The target was phosphoglycerate mutase from Fulvivirga. Its site consisted mostly of loops, bordered by helices and a strand, and mixed hydrophobic with charged side chains.

Target sequence: MKRILLVAFGLLLFYQVYPQSDSITTVILVRHAEKDFAKDGDPVLTENGTARARLLAEILKNQSVDAVYSTPFNRTRQTVEPVASQKTLEVIDYNPFKLEEVIEIIEANKGKTLLISGHSNTVPLILNMMVNEDKYRQLDESDYDNLYIVSYLRKGNAKVLELQYGEVTNN

Starting minibinder, 70 residues: MTREEFEALIAELDRKLRLPPGVREALRALLEDPDVEPGSVEALSRIGDAFDKYLTPEEKAAAMRFMERV

Predicted complex (target, then binder):
């Protein structure tokens, strides 16, 4: 009887002393690199876009990445494929029309580092959802050089670093 | 995006893809809803719902041209 109570009391103390993790999730967010304008509507990267994707992998070569996400398009997948290959990861699809699923992905990966590629419209929307504020606007269609590094604790508690990488595009 | 740009995009998609009546009606309802900002998370979700409801997998692949410019 007393041993059962001591174990239960110890579990209660452990639960109370063991703080809920405030683990920071690092989200590396990019728009796809320079695309080839094909008639088919799912363009691949240009030579410049391919070079930008390879540079992203060079930038991240010493950074751990736990998962890589992309929308189901050639241009977005190809932008993150060099990182995914470097890290021996698969590119995981997400639905560009269901952006709340991206927040669910981030919250399911507490303490991890995620690389996510998106589009000129969805990247700012994802940023706005993370900061819970209508702050970021749709990117110009010639704007391919932004690198967002986000330290995310919870919706509305995130810090965004806005960087640029590679050859300058229309900023 | 502006409502004018959103309307032009829908018209272009309809010309190129011959959207099923259900999808066309859903997109028109979005244009007419003053409480939904074009290009918002909500607008995208309602477009996605319409695609899921009315399109085959092949038609969804073609409808991805909605994302063509972005």
């Amino acid at each position: 009887m007393k041993r059962i109570l001591l174990v239960a009391f110890g579990l209660l103390l452990f639960y109370q002393v063991y703080p809920q993790s405030d683990s920071i999730t690092t989200v590396i967010l990019v728009r796809h690199a320079e695309k080839d304008f094909a008639k088919d509507g799912d363009p691949v990267l240009t030579e410049n876009g391919t070079a930008r994707a390879r540079l992203l992998a060079e930038i991240l070569k010493n950074q751990s990445v736990d998962a890589v996400y992309s929308t189901p398009f050639n241009r977005t997948r190809q932008t993150v494929e060099p990182v995914a290959s470097q890290k021996t990861l698969e590119v995981i699809d997400y639905n560009p029309f269901k952006l709340e699923e991206v927040i669910e992905i981030i919250e399911a990966n507490k303490g991890k580092t995620l690389l996510i590629s998106g589009h000129s419209n969805t990247v700012p929307l994802i940023l706005n959802m993370m900061v819970n504020e209508d702050k970021y606007r749709q990117l110009d269609e010639s704007d391919y050089d932004n690198l967002y590094i986000v330290s995310y604790l919870r919706k509305g508690n995130a810090k965004v670093l806005e960087l640029q990488y590679g050859e300058v595009t229309n900023n | 995006m502006t409502r004018e740009e959103f309307e032009a995009l829908i018209a272009e998609l309809d010309r190129k893809l011959r959207l099923p009546p259900g999808v066309r009606e859903a997109l028109r309802a979005l244009l007419e809803d003053p409480d939904v900002e074009p290009g918002s998370v909500e607008a995208l979700s309602r477009i996605g719902d319409a695609f899921d409801k009315y399109l085959t997998p092949e038609e969804k692949a073609a409808a991805m041209r909605f994302m063509e410019r972005v």

All structures and binding outcomes here were computed rather than measured. Swapped residues always belonged to the binder and their contact partners to the target. Each design was made from the best so far, the incumbent.

## Design 1

Phenylalanine went in place of Leu44, serine in place of Met67 and leucine in place of Val70. Leu44 had touched target Phe97, Met67 a patch of Phe73, Pro96, Phe97 and His119, and Val70's backbone had hydrogen-bonded to Arg31, His32 and Ser120. Versus the start, this variant was probably the weaker binder. Leu70 abandoned those bonds for the patch, perhaps filling space left by the small serine.

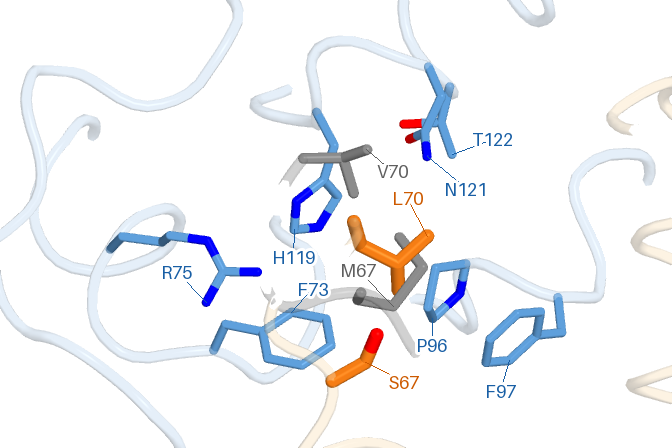
Leucine at 70 and serine at 67 (orange, old side chains gray) near target Phe73, Phe97 and His119 (blue). Dashes in these pictures mark polar contacts in a single prediction; the text goes by what most predictions agree on, which may be fewer bonds.

## Design 2

Glutamate went in place of the terminal Val70, which had rested against target His119 and Asn121. This swap was predicted to leave a stronger binder, the new incumbent. Glu70 kept the backbone bonds to Arg31 and His32 and added a salt bridge to Arg31, which presumably outweighed repulsion from nearby target Glu141.

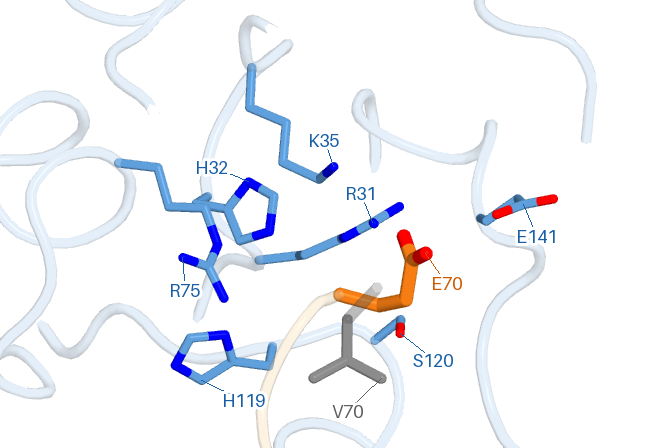
Glutamate at 70 near target Arg31, His32 and Glu141.

## Design 3

Arginine went in place of Ser45, in helix 3, whose backbone hydrogen-bonded to that of target Phe97. Predicted binding appeared about the same, and the incumbent stayed. Arginine kept that bond, which needs no particular side chain, and added nothing.

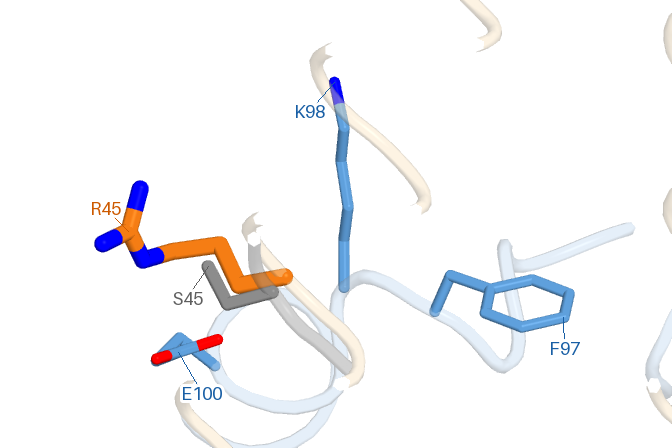
Arginine at 45 near target Phe97, Lys98 and Glu100.

## Design 4

Alanine went in place of Val41, serine in place of Glu68 and tyrosine in place of Glu70. Val41 had touched target Glu100, Leu125 and Met129, Glu68 had lain against Phe73 and His119, and Glu70 had paired with Arg31. The computed call was binding greatly weakened relative to the incumbent. Alanine scarcely reached its neighbours, serine left the patch and the Arg31 bridge vanished; each may have contributed.

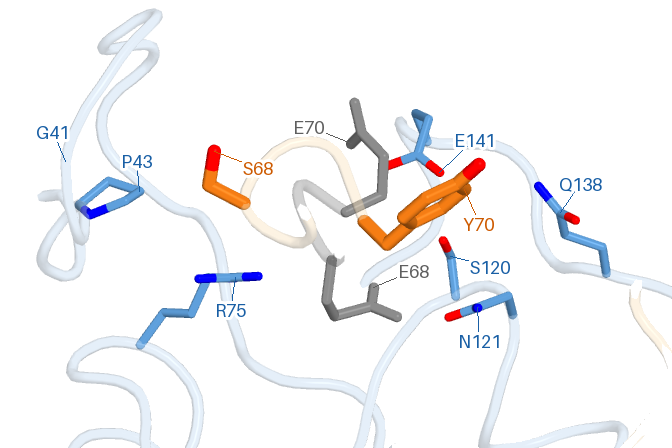
Tyrosine at 70 and serine at 68 near target Arg75, Asn121 and Glu141.

## Design 5

Lysine went in place of Glu68, a tail residue touching target Phe73 and His119 and hydrogen-bonding to Arg75 and Asn121. The change decreased predicted affinity. Lysine kept those contacts, but binder Asp52 lost its salt bridge to target Lys98. A positive charge near Arg75 may also have been unwelcome.

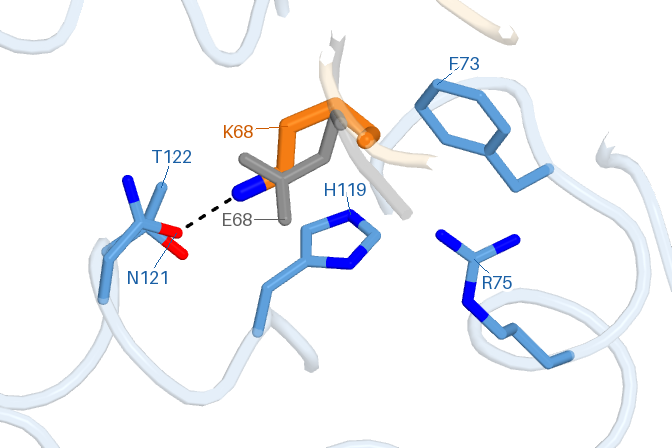
Lysine at 68 near target Phe73, Arg75 and His119.

## Design 6

Aspartate went in place of both Val41 and Glu68, and glutamine in place of Asp52. Val41 had touched target Leu125 and Met129, Glu68 the Phe73 patch, and Asp52 Lys98. In modelled binding, the result was far inferior to the incumbent. No reliable pose emerged, though a carboxylate facing leucine and methionine was a plausible liability.

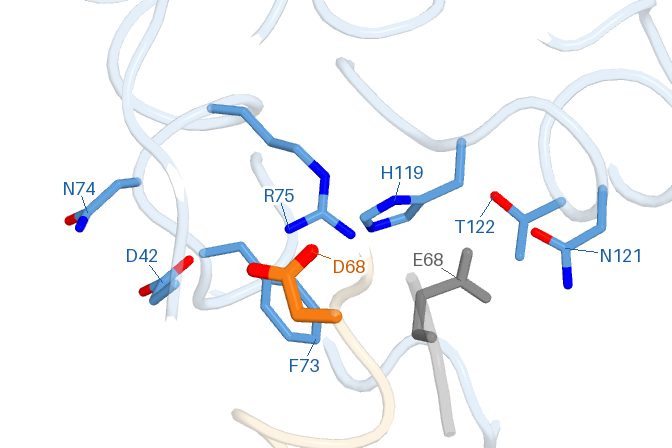
Aspartate at 68, overlaid on the incumbent's pose, near target Phe73, Arg75 and His119.

## Design 7

Histidine went in place of Glu68, beside target Phe73 and His119. Versus the incumbent, this variant was predicted to be the weaker binder. The ring also reached Pro96 and Phe97, but binder Asp52 again lost Lys98. A polar ring may have gained too little from that hydrophobic surface to compensate.

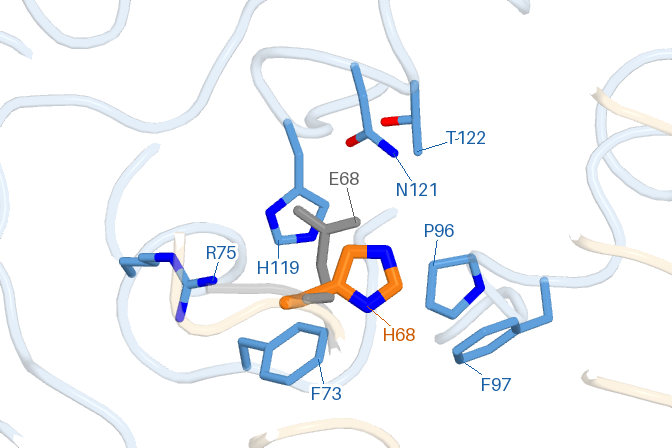
Histidine at 68 near target Phe73, Pro96 and Phe97.

## Design 8

Leucine went in place of Val41, which touched target Glu100, Leu125 and Met129, and alanine in place of Arg69, which grazed Lys35 and Arg75. The swaps were expected to leave a much weaker binder. Leu41 settled against Leu99 and Met129, and binder Ser45 lost its backbone bond to Phe97. The longer side chain may have displaced helix 3, though losing arginine's charge could also have mattered.

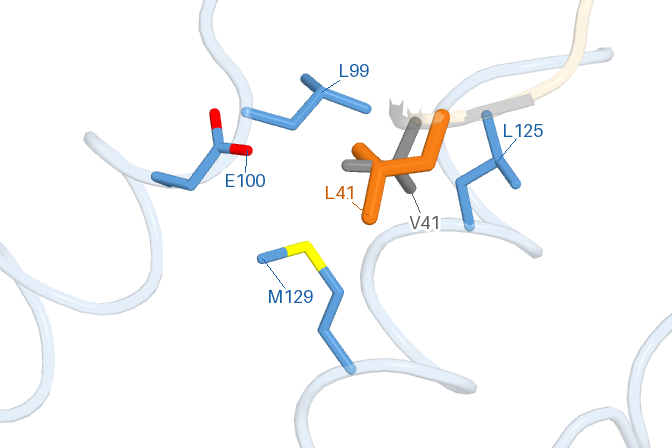
Leucine at 41 near target Leu99, Leu125 and Met129.

## Design 9

Tryptophan went in place of Ile47, a helix 3 residue against target Phe97. It appeared to impair predicted binding severely. Tryptophan still touched Phe97, but binder Glu68 lost its bonds to Arg75 and Asn121, and binder Asp52 its salt bridge. The bulky ring probably altered how the whole binder sat.

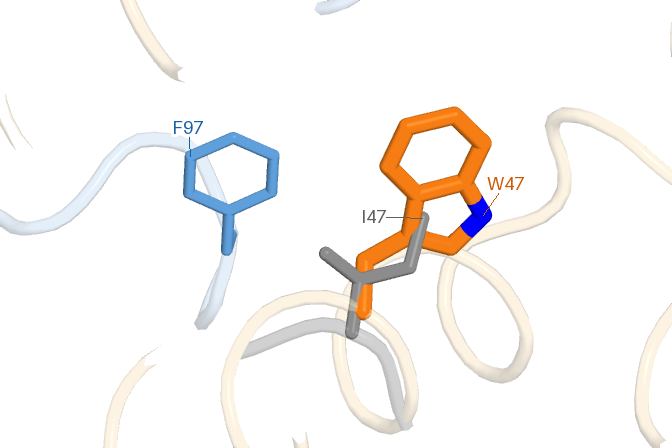
Tryptophan at 47 beside target Phe97.

## Design 10

Leucine went in place of Val41, tyrosine in place of Met64 and glutamine in place of Glu70. Val41 had met target Leu125 and Met129; Met64, in helix 4, Pro72, Pro96 and Phe97; and Glu70, Arg31. The prediction was sharply weakened binding relative to the incumbent. Without a dependable pose, added bulk and lost charge remained only suspects.

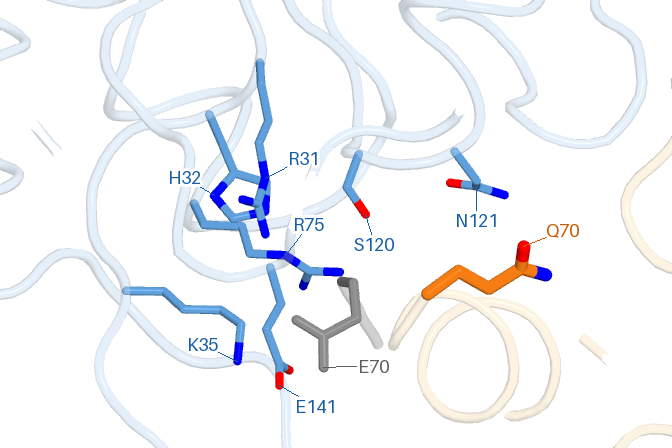
Glutamine at 70, overlaid on the incumbent's pose, near target Arg31 and Glu141.

## Design 11

Alanine went in place of Val41, glutamate in place of Ser45 and tyrosine in place of Glu70, whose respective partners included target Leu125, Phe97 and Arg31. Together the changes decreased computed affinity. Glu45 kept the backbone bond and Tyr70 lay against His119 and Asn121. Sparse packing by alanine and the missing Arg31 bridge were likely costs.

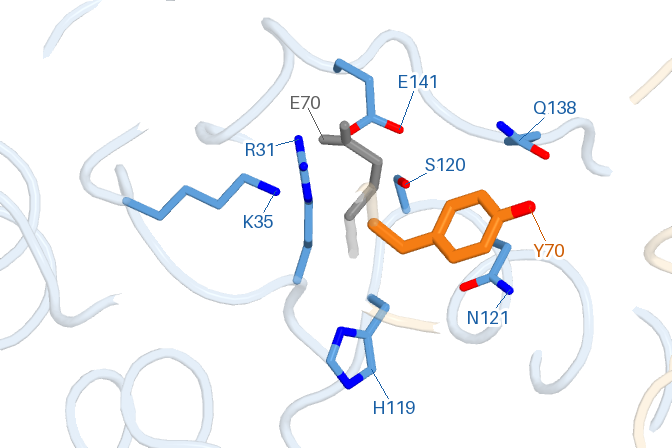
Tyrosine at 70 near target Arg31, His119 and Asn121.

## Design 12

Aspartate went in place of Leu44, leucine in place of Met64 and glutamine in place of Glu70. The first two had touched target Phe97, the last Arg31. For predicted binding, this made the design far inferior to the incumbent. It could not be placed reliably; burying a charge against Phe97 was one possible cause.

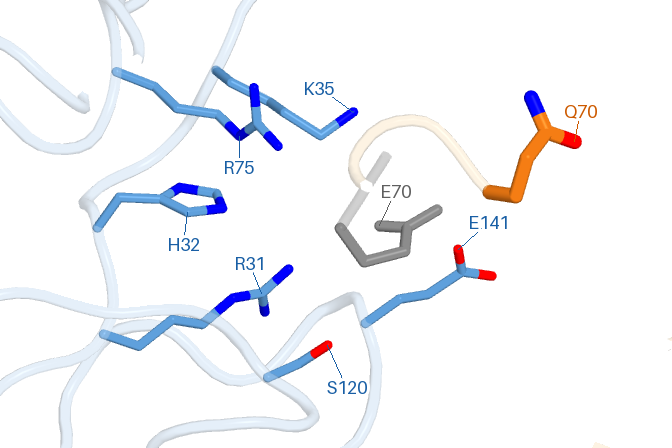
Glutamine at 70, overlaid on the incumbent's pose, near target Arg31 and His32.

## Design 13

Arginine went in place of Ser45, backbone-bonded to target Phe97, and isoleucine in place of Glu68, against Phe73 and His119. Versus the incumbent, this was modelled as the stronger binder, and both swaps were kept. Arg45 formed a salt bridge with Glu100, while Ile68 covered Phe73, Pro96, Phe97 and His119. Arginine alone had been neutral, which pointed to isoleucine or the combination. Histidine had reached the same patch, so a fully nonpolar side chain probably mattered.

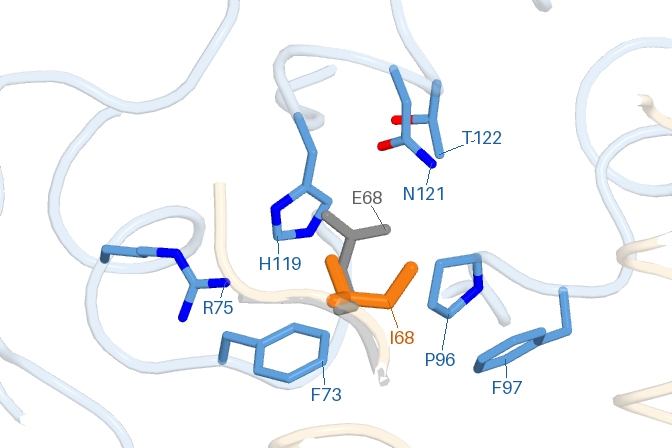
Isoleucine at 68 near target Phe73, Pro96, Phe97 and His119.

## Design 14

Glutamine went in place of Gly48, tyrosine in place of Arg65 and leucine in place of Ile68. Gly48 had skimmed target Phe97 and Lys98, Arg65 had touched Gly41, Asp42 and Phe73, and Ile68 had covered the patch. The swaps were predicted to leave a far weaker binder. Gln48 gained a hydrogen bond to Asn95, but Leu68 lost His119, and binder Asp49 and Glu70 lost their salt bridges. Crowding at 48 may have shifted the interface.

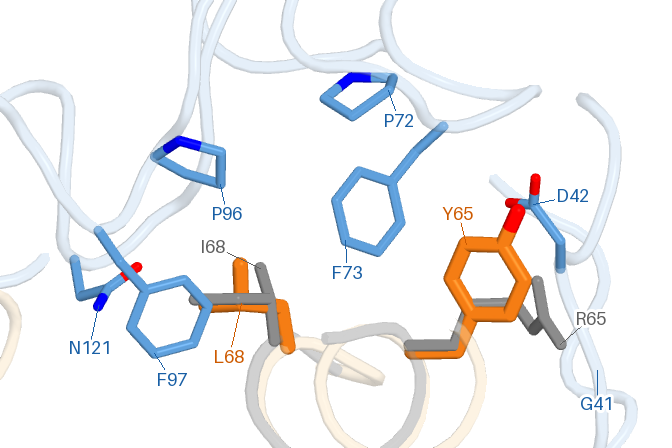
Leucine at 68 and tyrosine at 65 near target Asp42, Phe73 and Phe97.

## Design 15

Valine went in place of Phe66, in helix 4, which by then had no lasting target contact. It appeared to have essentially no effect on computed binding and was not kept. Valine made no lasting contact either, which probably explained the tolerance.

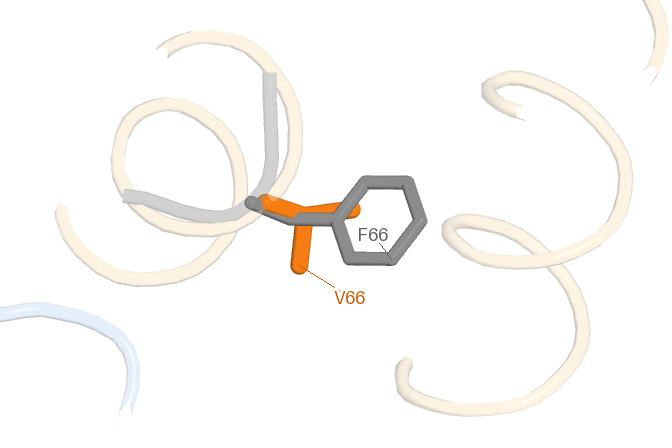
Valine in place of binder Phe66, with no target residue close enough to draw.

## Design 16

Glutamate went in place of Ile68, on the target's Phe73 patch, and valine in place of Glu70, paired with Arg31, restoring two starting residues. The computed call was greatly weakened binding relative to the incumbent. Glu68 moved to Lys35 and Pro43, and Val70 kept the backbone bonds without the salt bridge. Giving up both packing and charge pairing was the likely reason.

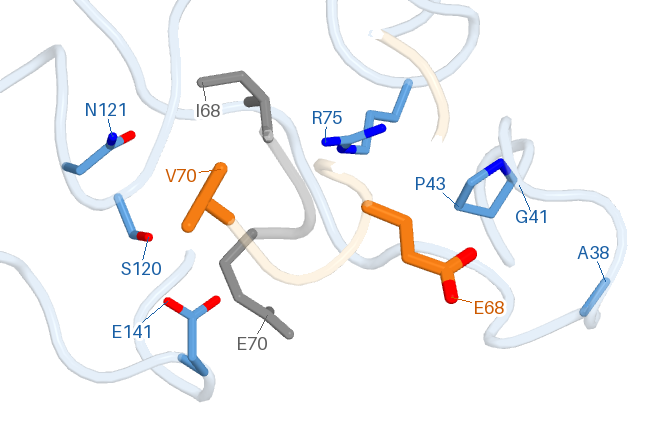
Valine at 70 and glutamate at 68 near target Pro43, Ser120 and Asn121.

## Design 17

Leucine went in place of Phe6 in helix 1, glycine in place of Arg18 in a loop, and alanine in place of Val23 in helix 2. None had steadily touched the target. The changes increased predicted affinity, and all were carried forward. The new residues made no steady contacts either, so contacts did not explain the gain.

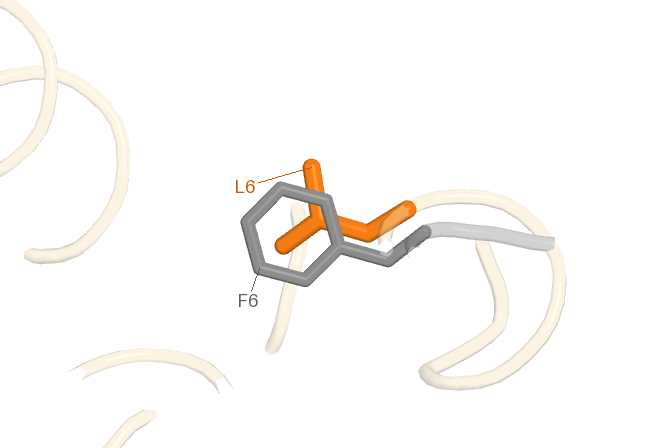
Leucine in place of binder Phe6, with no target residue close enough to draw.

## Design 18

Isoleucine went in place of Gly48, tryptophan in place of Met64 and leucine in place of Arg65. Gly48 had brushed target Phe97, Met64 had touched Pro72, Pro96 and Phe97, and Arg65 had met Gly41, Asp42 and Phe73. In expected binding, the result was far inferior to the incumbent. No trustworthy pose emerged; two larger side chains may have crowded Phe97.

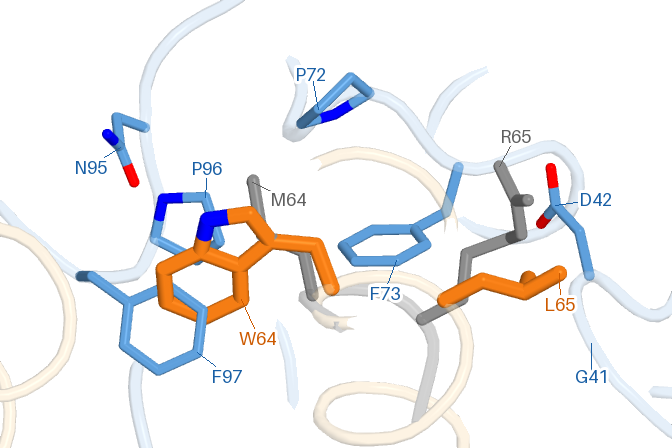
Tryptophan at 64 and leucine at 65, overlaid on the incumbent's pose, near target Pro72, Phe73 and Phe97.

## What the predictions favored

Design 17 was the best overall, with a confidently modelled interface and far better predicted binding than the start. It carried Glu70 from design 2, Arg45 and Ile68 from design 13, and its own Leu6, Gly18 and Ala23.

Final sequence: MTREELEALIAELDRKLGLPPGAREALRALLEDPDVEPGSVEALRRIGDAFDKYLTPEEKAAAMRFMIRE

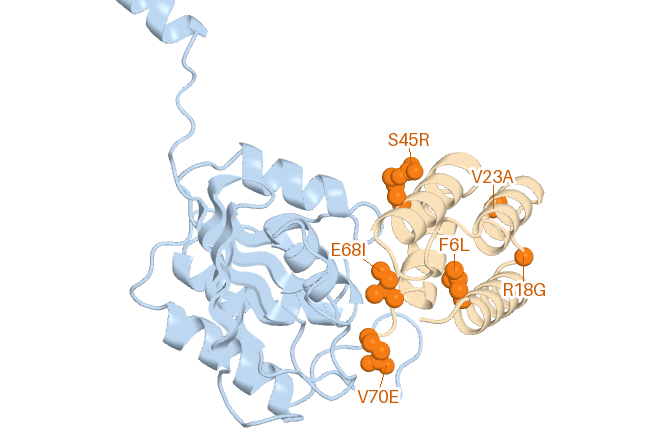
The final complex, with the target pale blue, the binder pale orange and side chains differing from the start as orange spheres.

The predictions favored a hydrophobic cradle around target Phe97, built from binder Leu44, Ile47, Phe51, Met64, Met67 and Ile68, with nonpolar Ile68 also covering target Phe73, Pro96 and His119. Binder Val41 suited target Leu125 and Met129; every design replacing it fared worse, though always alongside other swaps.

Around this core, they favored acidic binder residues facing basic target ones: Glu70 at Arg31, and Asp49 and Asp52 at Lys98. Binder position 45 supplied a backbone hydrogen bond and accepted serine or arginine.

They disfavored tryptophan at binder position 47 and lysine or histidine at 68. Less certainly, since the swaps came in groups, they argued against aspartate at 41 or 44, added bulk at 48 or 64, and removing the side-chain charge at 70.